# Shaping a nanobody interface against thioredoxin

The target is thioredoxin, a small redox protein with a pair of cysteines in its active site.

Target sequence: MGKYLNATDQNFKSEILDSDKVALVDFWAAWCGPCVMLGPTIEELAADYEGKAVIAKVNVDENPNTAAQYGIRSIPTMLIFKNGEVVDQMVGAMPKNMIAEKIDAQLA

Starting nanobody (VHH): QLQLVESGGGLVQAGGSMRLSCAASGTIINYLMGWHRQAPGKQRELVAKIGSSSAYYDDSVKGRFTISRDNTKNTVYLQMNSLKVEDTAVYYCAAAPGGMFEFDYWGQGTQVTVSS

A model of the two together, with the target as the first chain:
Amino acid sequence: MGKYLNATDQNFKSEILDSDKVALVDFWAAWCGPCVMLGPTIEELAADYEGKAVIAKVNVDENPNTAAQYGIRSIPTMLIFKNGEVVDQMVGAMPKNMIAEKIDAQLA
Amino acid sequence: QLQLVESGGGLVQAGGSMRLSCAASGTIINYLMGWHRQAPGKQRELVAKIGSSSAYYDDSVKGRFTISRDNTKNTVYLQMNSLKVEDTAVYYCAAAPGGMFEFDYWGQGTQVTVSS
């Protein structure tokens, strides 16, 4: 199981926006069943993309400013960042291969 | 159009207990359900919320209040123990549909008054 970045209101700019890597950010909460079920998939992606892309999670209960900044109204929602900008969005849980395809599209 | 009706409020002495109920007009299995409260002259604040996996509590009520749900009866409960005067407020039941975490549906509220 890989280790994802725990992104917060305090580190989001430096770790995600200022990164020279493509970043996948999973917005979640502990009370959200589908979010919890997606967790192992995010861990697998973190292992697969080590050194290639940043794989991160943002807990929306603990980090309301980041969620609000990107207009996150439902969870799970995943955003893909490239060069400090959102370049793709996935609302709801989805299979690992579909998430990976979207990350790969931004690495080319 | 989900309708929410709270009940169970009233007068209670400090240190006492009270259980609030919220009856929903339809199925709540896919909703985030919550309780908020508003004391006179203060903003409405989250007390607790419960999704499909677990519950979240404001720090001021942790260990004293328990939110639960009965999806077969479309009812949400708030068990309030060790009540304090500062828990005095109107308590509102709220619901957020399908993966949303901002509450769209609100009850009319039930008054809870904690006397010293």

Numbering runs sequentially along each chain and follows no antibody scheme. All structures and binding effects described here are computed predictions, and none is a laboratory measurement.

The starting design sits over thioredoxin's Trp31, which meets the binder's Leu32 in CDR1, Lys49 and Ser53 in CDR2, and Phe101 in CDR3. In CDR2, serines 52 to 54 hydrogen bond to the target backbone at Ala30, Trp31 and Gly33, while Lys49 forms a salt bridge with target Asp61 and Tyr56 rests against that same aspartate. CDR3 follows the target loop from Ile72 to Ile75. There, binder Gly99 and Phe101 make backbone hydrogen bonds with Ile75 and Arg73 respectively, and binder Glu102 pairs with the charge of Arg73.

Each candidate is made from the best design so far, called the parent, and compared with it.

## 1. S54W

Replacing CDR2 Ser54 with tryptophan scores below the parent. The serine hydrogen bonds to the backbone of target Ala30, whereas the mutant cannot be placed reliably on the target. A large ring may be a poor substitute for a small polar group so near the target backbone. Ser54 stays.

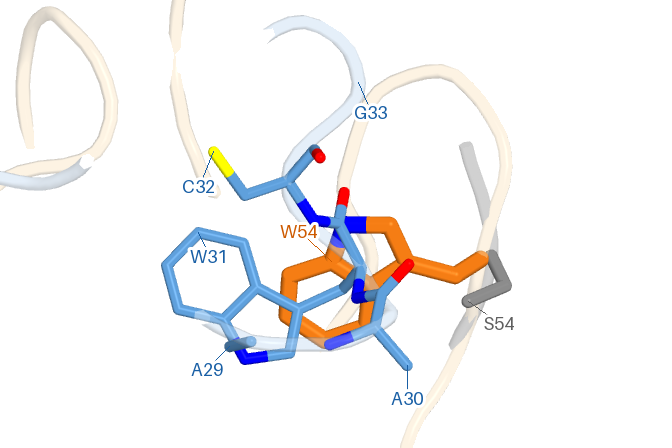
S54W laid onto the parent's pose near target Ala30 and Trp31, with the old side chain gray, the new one orange and target residues blue. Here and below, any dashes link polar atoms that lie close in one sampled model; the text counts only contacts that most of the models share.

## 2. G98E

With G98E in CDR3, the modelled interaction gets stronger. Gly98 has no consistent partner, but the glutamate hydrogen bonds to the backbone of target Gly33. That residue lies at the start of a helix, where exposed backbone amides often suit an acidic side chain. This candidate becomes the parent.

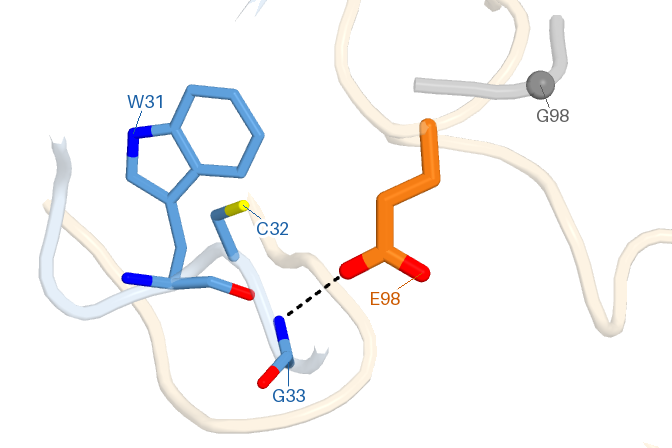
G98E beside target Trp31, Cys32 and Gly33, with the old binder laid onto the new pose.

## 3. S52G, M100A and F101L

Together, S52G in CDR2 and M100A and F101L in CDR3 are expected to help. Leu101 keeps the phenylalanine's contacts with target Ile72, Arg73 and Ile75. It also touches Trp31 and makes a backbone hydrogen bond with Arg73, as Phe101 does in the starting design but not in the parent. Binder Glu98 now lies against target Pro34, and position 100 stays peripheral.

CDR2 gives up some contacts: Gly52 only grazes target Trp31, without the serine's hydrogen bonds, and Ser53 loses its hold on Ala30 and Trp31. No single mutation can take the credit, and all three are carried forward.

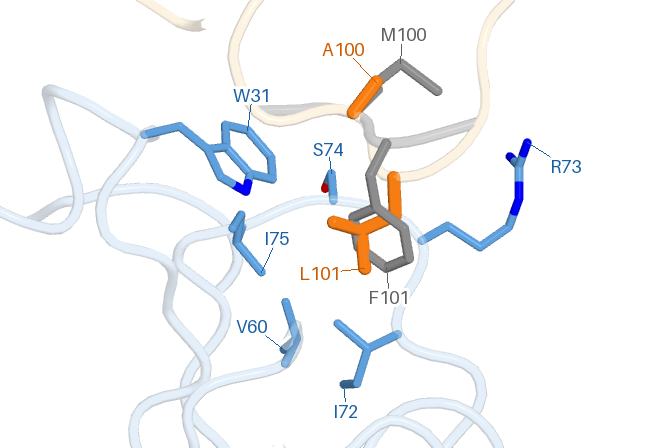
F101L and M100A with target Trp31, Val60 and the loop from Ile72 to Ile75.

## 4. G99I

G99I in CDR3 scores far below the parent. Gly99 pairs its backbone with that of target Ile75, and with isoleucine there is no dependable binding pose. Such a close approach between main chains plausibly leaves little room for a branched side chain. The glycine is kept.

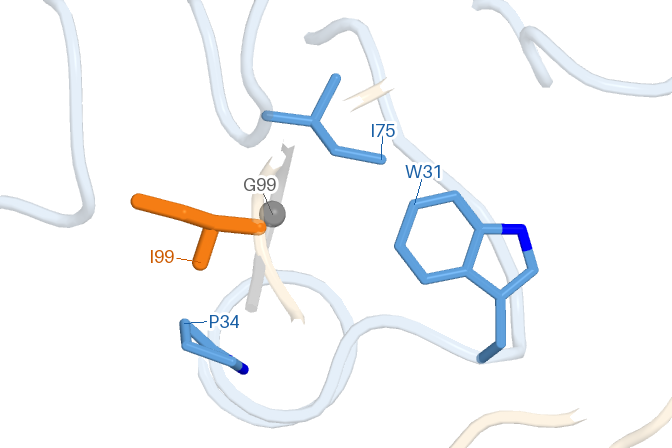
G99I with target Trp31, Pro34 and Ile75.

## 5. E98G, A100L and L101F

The CDR3 combination of E98G, A100L and L101F is expected to hurt badly. It removes the glutamate resting on target Pro34, enlarges a peripheral residue and returns a ring to the site between target Trp31 and Ile75. The placement of this candidate is uncertain, so the loss cannot be traced to one contact. The parent stands.

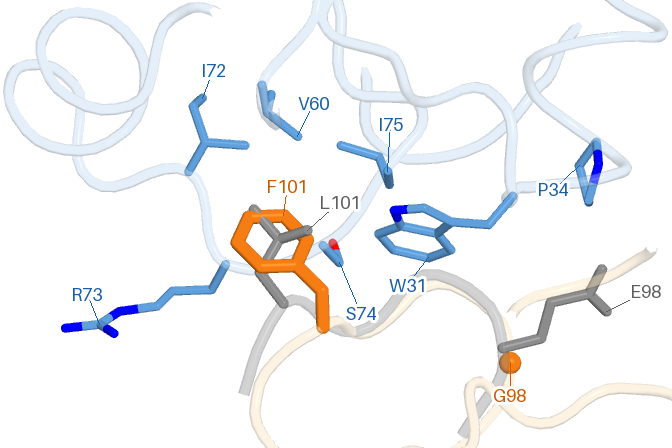
L101F and E98G among target residues including Trp31, Pro34, Arg73 and Ile75.

## 6. G99A

Adding a methyl group with G99A makes the modelled interaction much weaker. The backbone hydrogen bond to target Ile75 survives, but neighboring binder Glu98 comes away from target Pro34. Even a tiny side chain seems to disturb CDR3, through crowding or because the loop needs a shape that glycine adopts more easily. Gly99 remains.

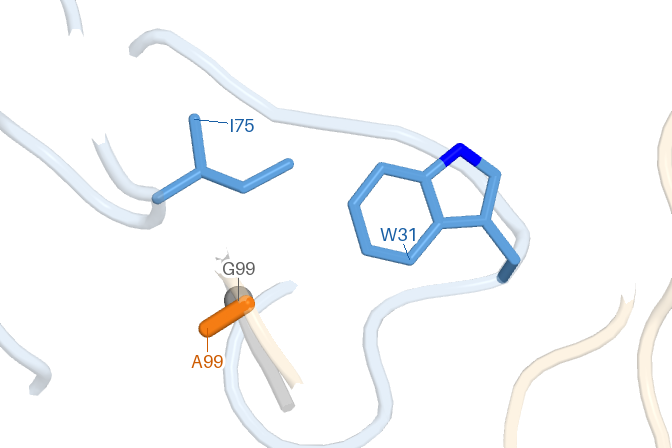
G99A next to target Trp31 and Ile75.

## 7. L32H

L32H in CDR1 scores far below the parent and is dropped. Both leucine and histidine lie against target Trp31, so the contacts alone do not explain the gap. One possibility is that burying a polar imidazole against the indole ring costs more than burying leucine.

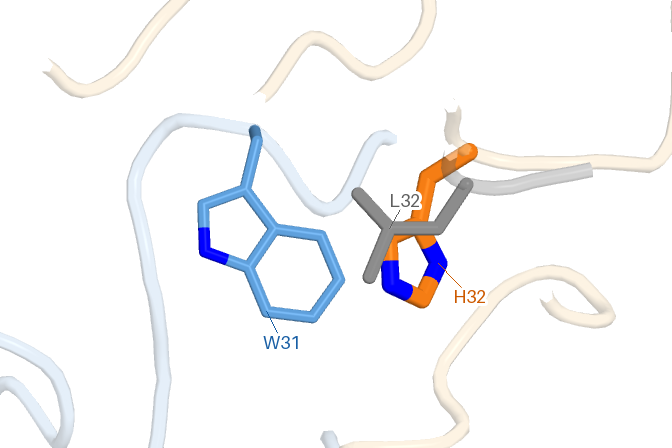
L32H against target Trp31.

## 8. E98Y

A tyrosine in CDR3, E98Y, is expected to hurt greatly. The parent's Glu98 touches target Pro34, while the mutant has no trustworthy pose. A bulky, neutral ring probably suits the start of this helix less well than a flexible, acidic side chain. Glu98 is retained.

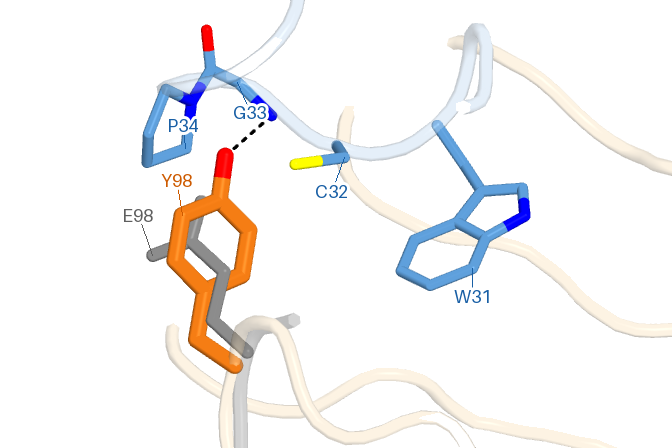
E98Y beside the target stretch from Trp31 to Pro34.

## 9. G99Y

With G99Y, the modelled interaction gets much weaker. The complex is too uncertain to show what becomes of the backbone bond to target Ile75. The result agrees with the isoleucine and alanine variants, suggesting that this CDR3 position tolerates side chains poorly. The parent is unchanged.

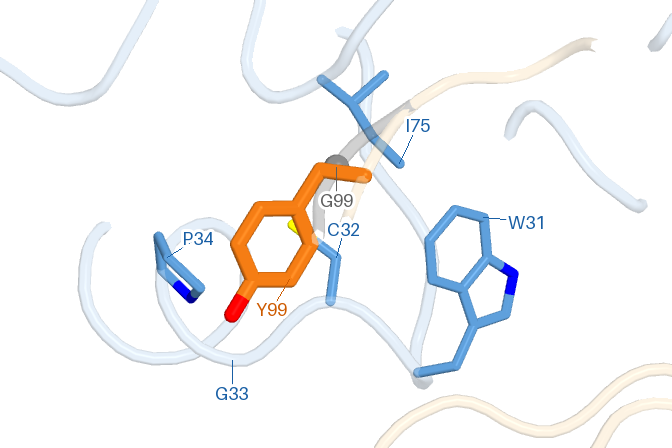
G99Y with target Trp31 to Pro34 and Ile75.

## 10. L101T

L101T in CDR3 scores below the parent. Threonine keeps the backbone pairing with target Arg73, adds hydrogen bonds to the backbone of Ile72 and Arg73, and touches Ser74. However, it lacks leucine's contacts with target Trp31 and Ile75. The extra polar bonds apparently do not repay the lost hydrophobic packing, and Leu101 stays.

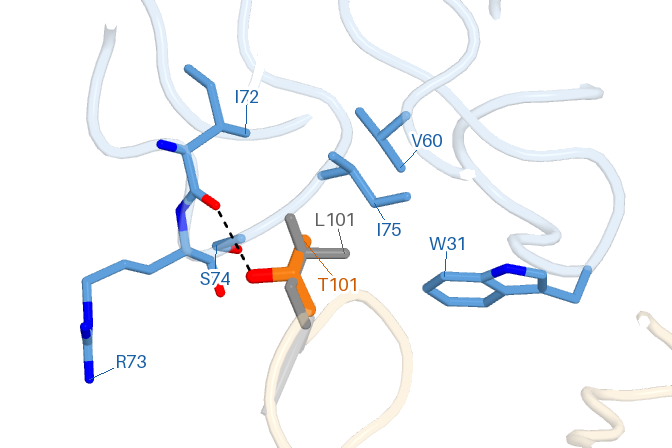
L101T with target Trp31, Val60 and Ile72 to Ile75.

## 11. Y56H

Y56H in CDR2 scores about level with the parent. Histidine rests against target Asp61 as tyrosine does, and binder Ser53 picks up a contact with target Trp31. Either ring seems adequate here. With no clear gain, Tyr56 is kept.

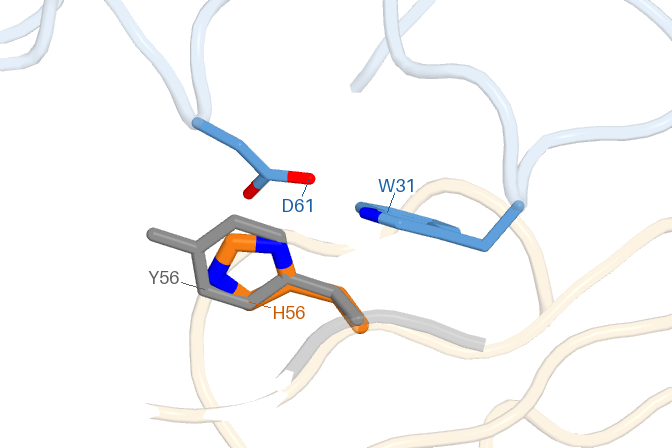
Y56H near target Asp61 and Trp31.

## 12. L32I, K49D and Y56V

Combining L32I in CDR1 with K49D and Y56V in CDR2 is expected to hurt severely. In the parent, these positions cover target Trp31 and Asp61; the mutant finds no convincing pose. K49D replaces the salt bridge partner of Asp61 with a like charge, which is a plausible cause, though the other mutations may contribute. None is adopted.

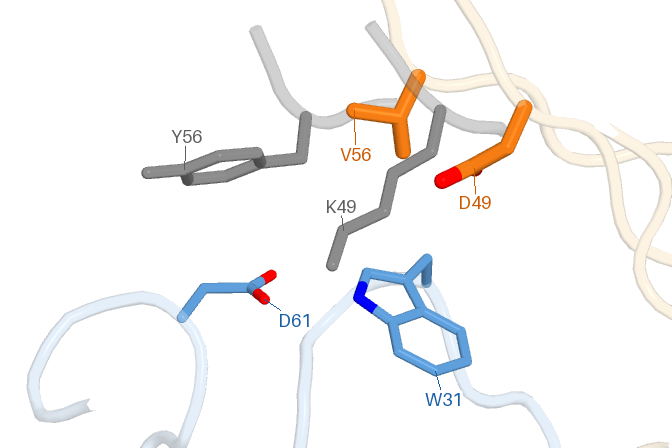
Y56V and K49D with target Trp31 and Asp61.

## 13. S53A

S53A in CDR2 makes the modelled interaction stronger. The parent's Ser53 has no persistent target contact, whereas alanine forms a backbone hydrogen bond with target Trp31 and nestles against Trp31 and Val36. Removing the hydroxyl may let the loop settle onto this nonpolar patch. This candidate becomes the parent.

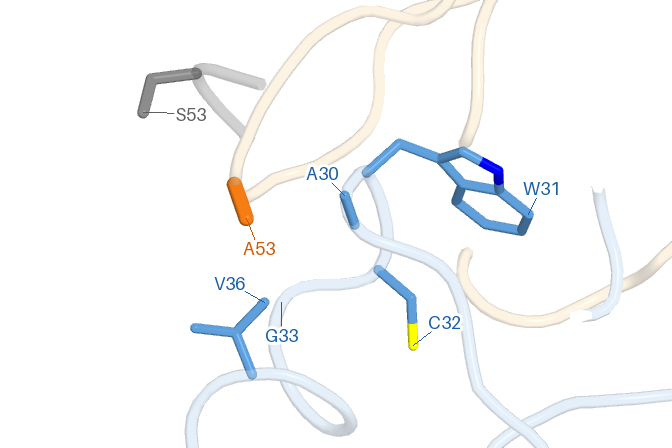
S53A near target Trp31 and Val36, with the old binder laid onto the new pose.

## 14. G99Y

Repeated on the parent that carries Ala53, G99Y again scores far below it. This time a pose is available: Tyr99 keeps the backbone bond to target Ile75 and presses against Cys32, Pro34 and Ile75. Meanwhile, binder Glu98 loses target Gly33 and Pro34, and binder Gly52 loses its backbone bond to Trp31. The ring appears to gain its contacts by displacing others, so Gly99 stays.

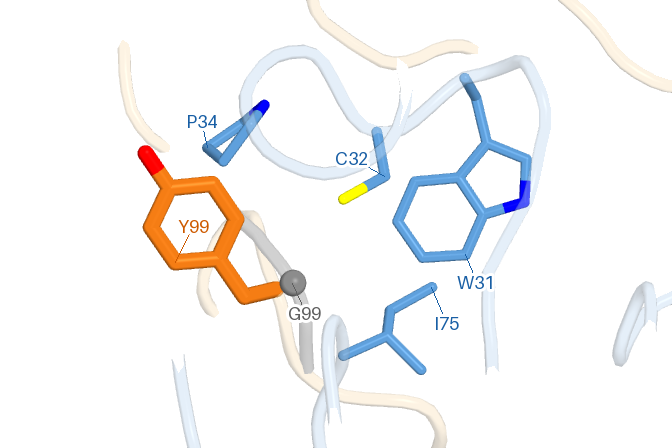
G99Y among target Trp31, Cys32, Pro34 and Ile75.

## 15. G51M, E98S and G99F

With G51M in CDR2 plus E98S and G99F in CDR3, the modelled interaction gets far weaker. In the parent, Gly51 only brushes target Trp31, Glu98 engages Gly33 and Pro34, and Gly99 bonds to Ile75. No reliable pose emerges for the mutant. Earlier results suggest that losing Gly99 could be enough, but the effects are not separated here. All three are discarded.

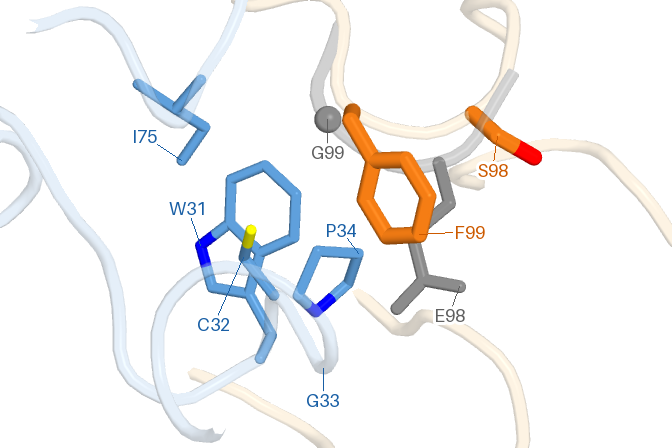
G99F and E98S with target Trp31 to Pro34 and Ile75.

## 16. K49L

K49L in CDR2 is expected to hurt substantially. Lys49 does two jobs, lying against target Trp31 and forming a salt bridge with Asp61. Leucine offers nonpolar surface but no charge, and the mutant cannot be positioned with confidence. This suggests that the charge pair matters, and the lysine is kept.

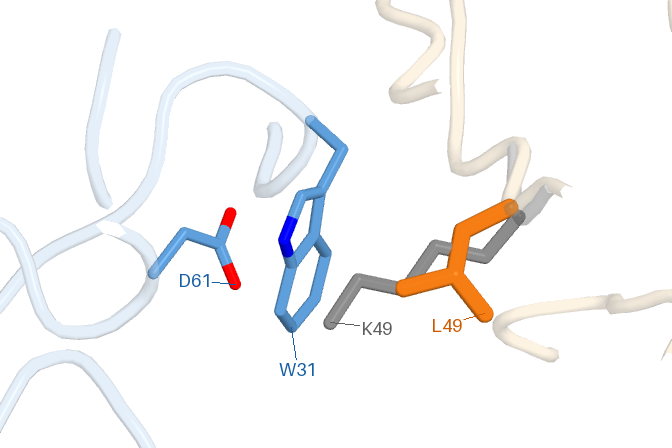
K49L laid onto the parent's pose, beside target Trp31 and Asp61.

## 17. L32F, E98S and G99V

The candidate carrying L32F in CDR1 with E98S and G99V in CDR3 scores far below the parent. It enlarges a residue touching target Trp31, shortens the one reaching Gly33 and Pro34, and adds a branch beside Ile75. Its pose is unresolved, so blame cannot be assigned, although the outcome matches the other replacements of Gly99. The parent stands.

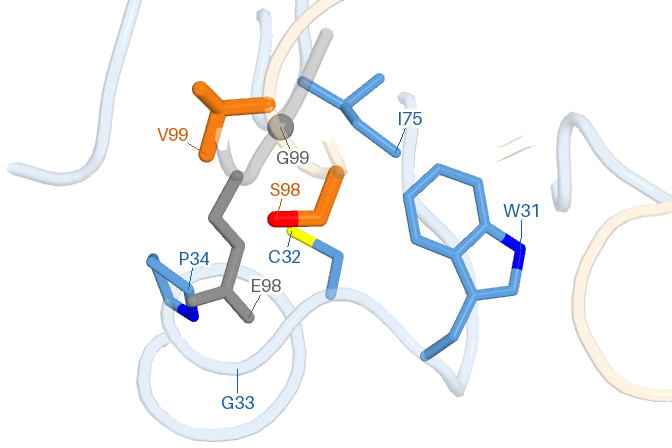
G99V and E98S near target Trp31, Gly33, Pro34 and Ile75.

## 18. L32V, A53S and L101F

L32V, A53S and L101F, one in each CDR, make the modelled interaction much weaker. All three parent residues touch target Trp31, with Ala53 also reaching Val36 and Leu101 reaching Val60, Ile72, Arg73 and Ile75. Changing them together may spoil the fit around the tryptophan, but there is no credible pose to confirm this. None is carried forward.

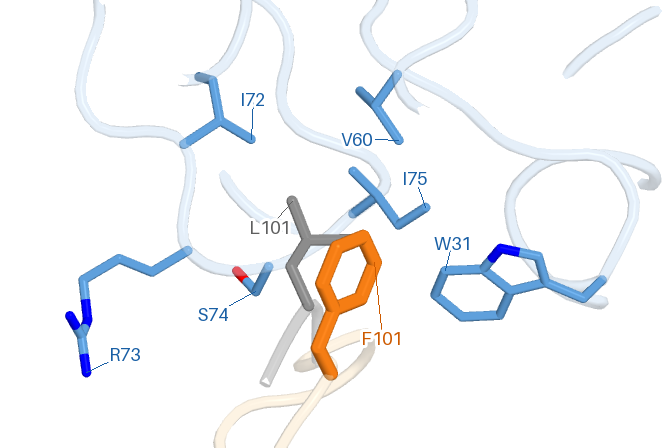
L101F with target Trp31, Val60 and Ile72 to Ile75.

## 19. S54F

S54F in CDR2 scores far below the parent. Serine hydrogen bonds to the backbone of target Ala30 and Trp31, while phenylalanine simply leans on those residues. Binder Gly52 and Ala53 also lose their backbone bonds to Trp31, and Ala53 loses its packing there. As with tryptophan, a large ring seems ill suited to this closely fitted loop. Ser54 stays.

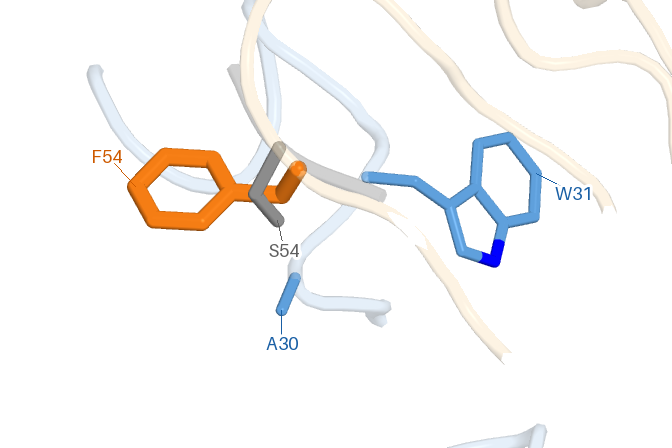
S54F beside target Ala30 and Trp31.

## The final design and what thioredoxin wants

The best design is candidate 13, which carries S52G, S53A, G98E, M100A and F101L. It scores far above the starting design, and its interface is predicted with confidence.

Final sequence: QLQLVESGGGLVQAGGSMRLSCAASGTIINYLMGWHRQAPGKQRELVAKIGGASAYYDDSVKGRFTISRDNTKNTVYLQMNSLKVEDTAVYYCAAAPEGALEFDYWGQGTQVTVSS

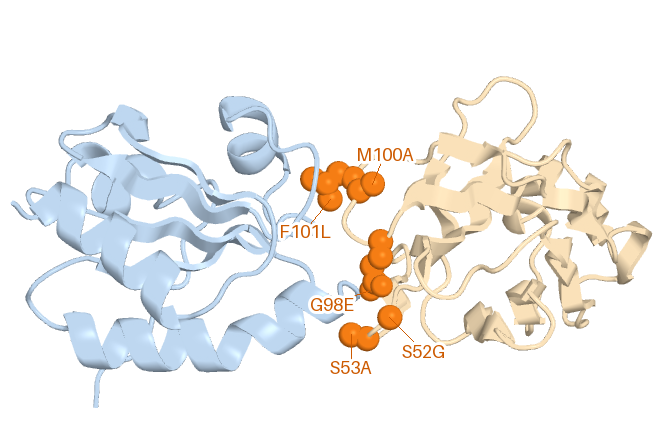
The final complex, with thioredoxin pale blue, the nanobody pale orange and the side chains that differ from the start as orange spheres.

The predictions favor a binder that surrounds target Trp31 with modestly sized nonpolar groups: Leu32, Ala53 and Leu101, the last also reaching target Val60 and the loop from Ile72 to Ile75. Binder Lys49 adds to this enclosure and supplies a positive charge for target Asp61. At binder position 98, glutamate is preferred for meeting target Gly33 and Pro34.

Where the two backbones come together, the predictions favor small residues. Binder Gly52, Ala53 and Ser54 hydrogen bond along target Ala30 and Trp31, and Gly99 pairs with target Ile75. Binder position 56 accepts tyrosine or histidine, and position 100 makes little contact.

The binder changes predicted to be worth avoiding are a side chain at 99, aromatic rings at 54 or 98, polar replacements at 32 or 101, and loss of the lysine at 49. In these models, a new contact is a poor trade when it costs the packing around target Trp31 or the backbone hydrogen bonds nearby.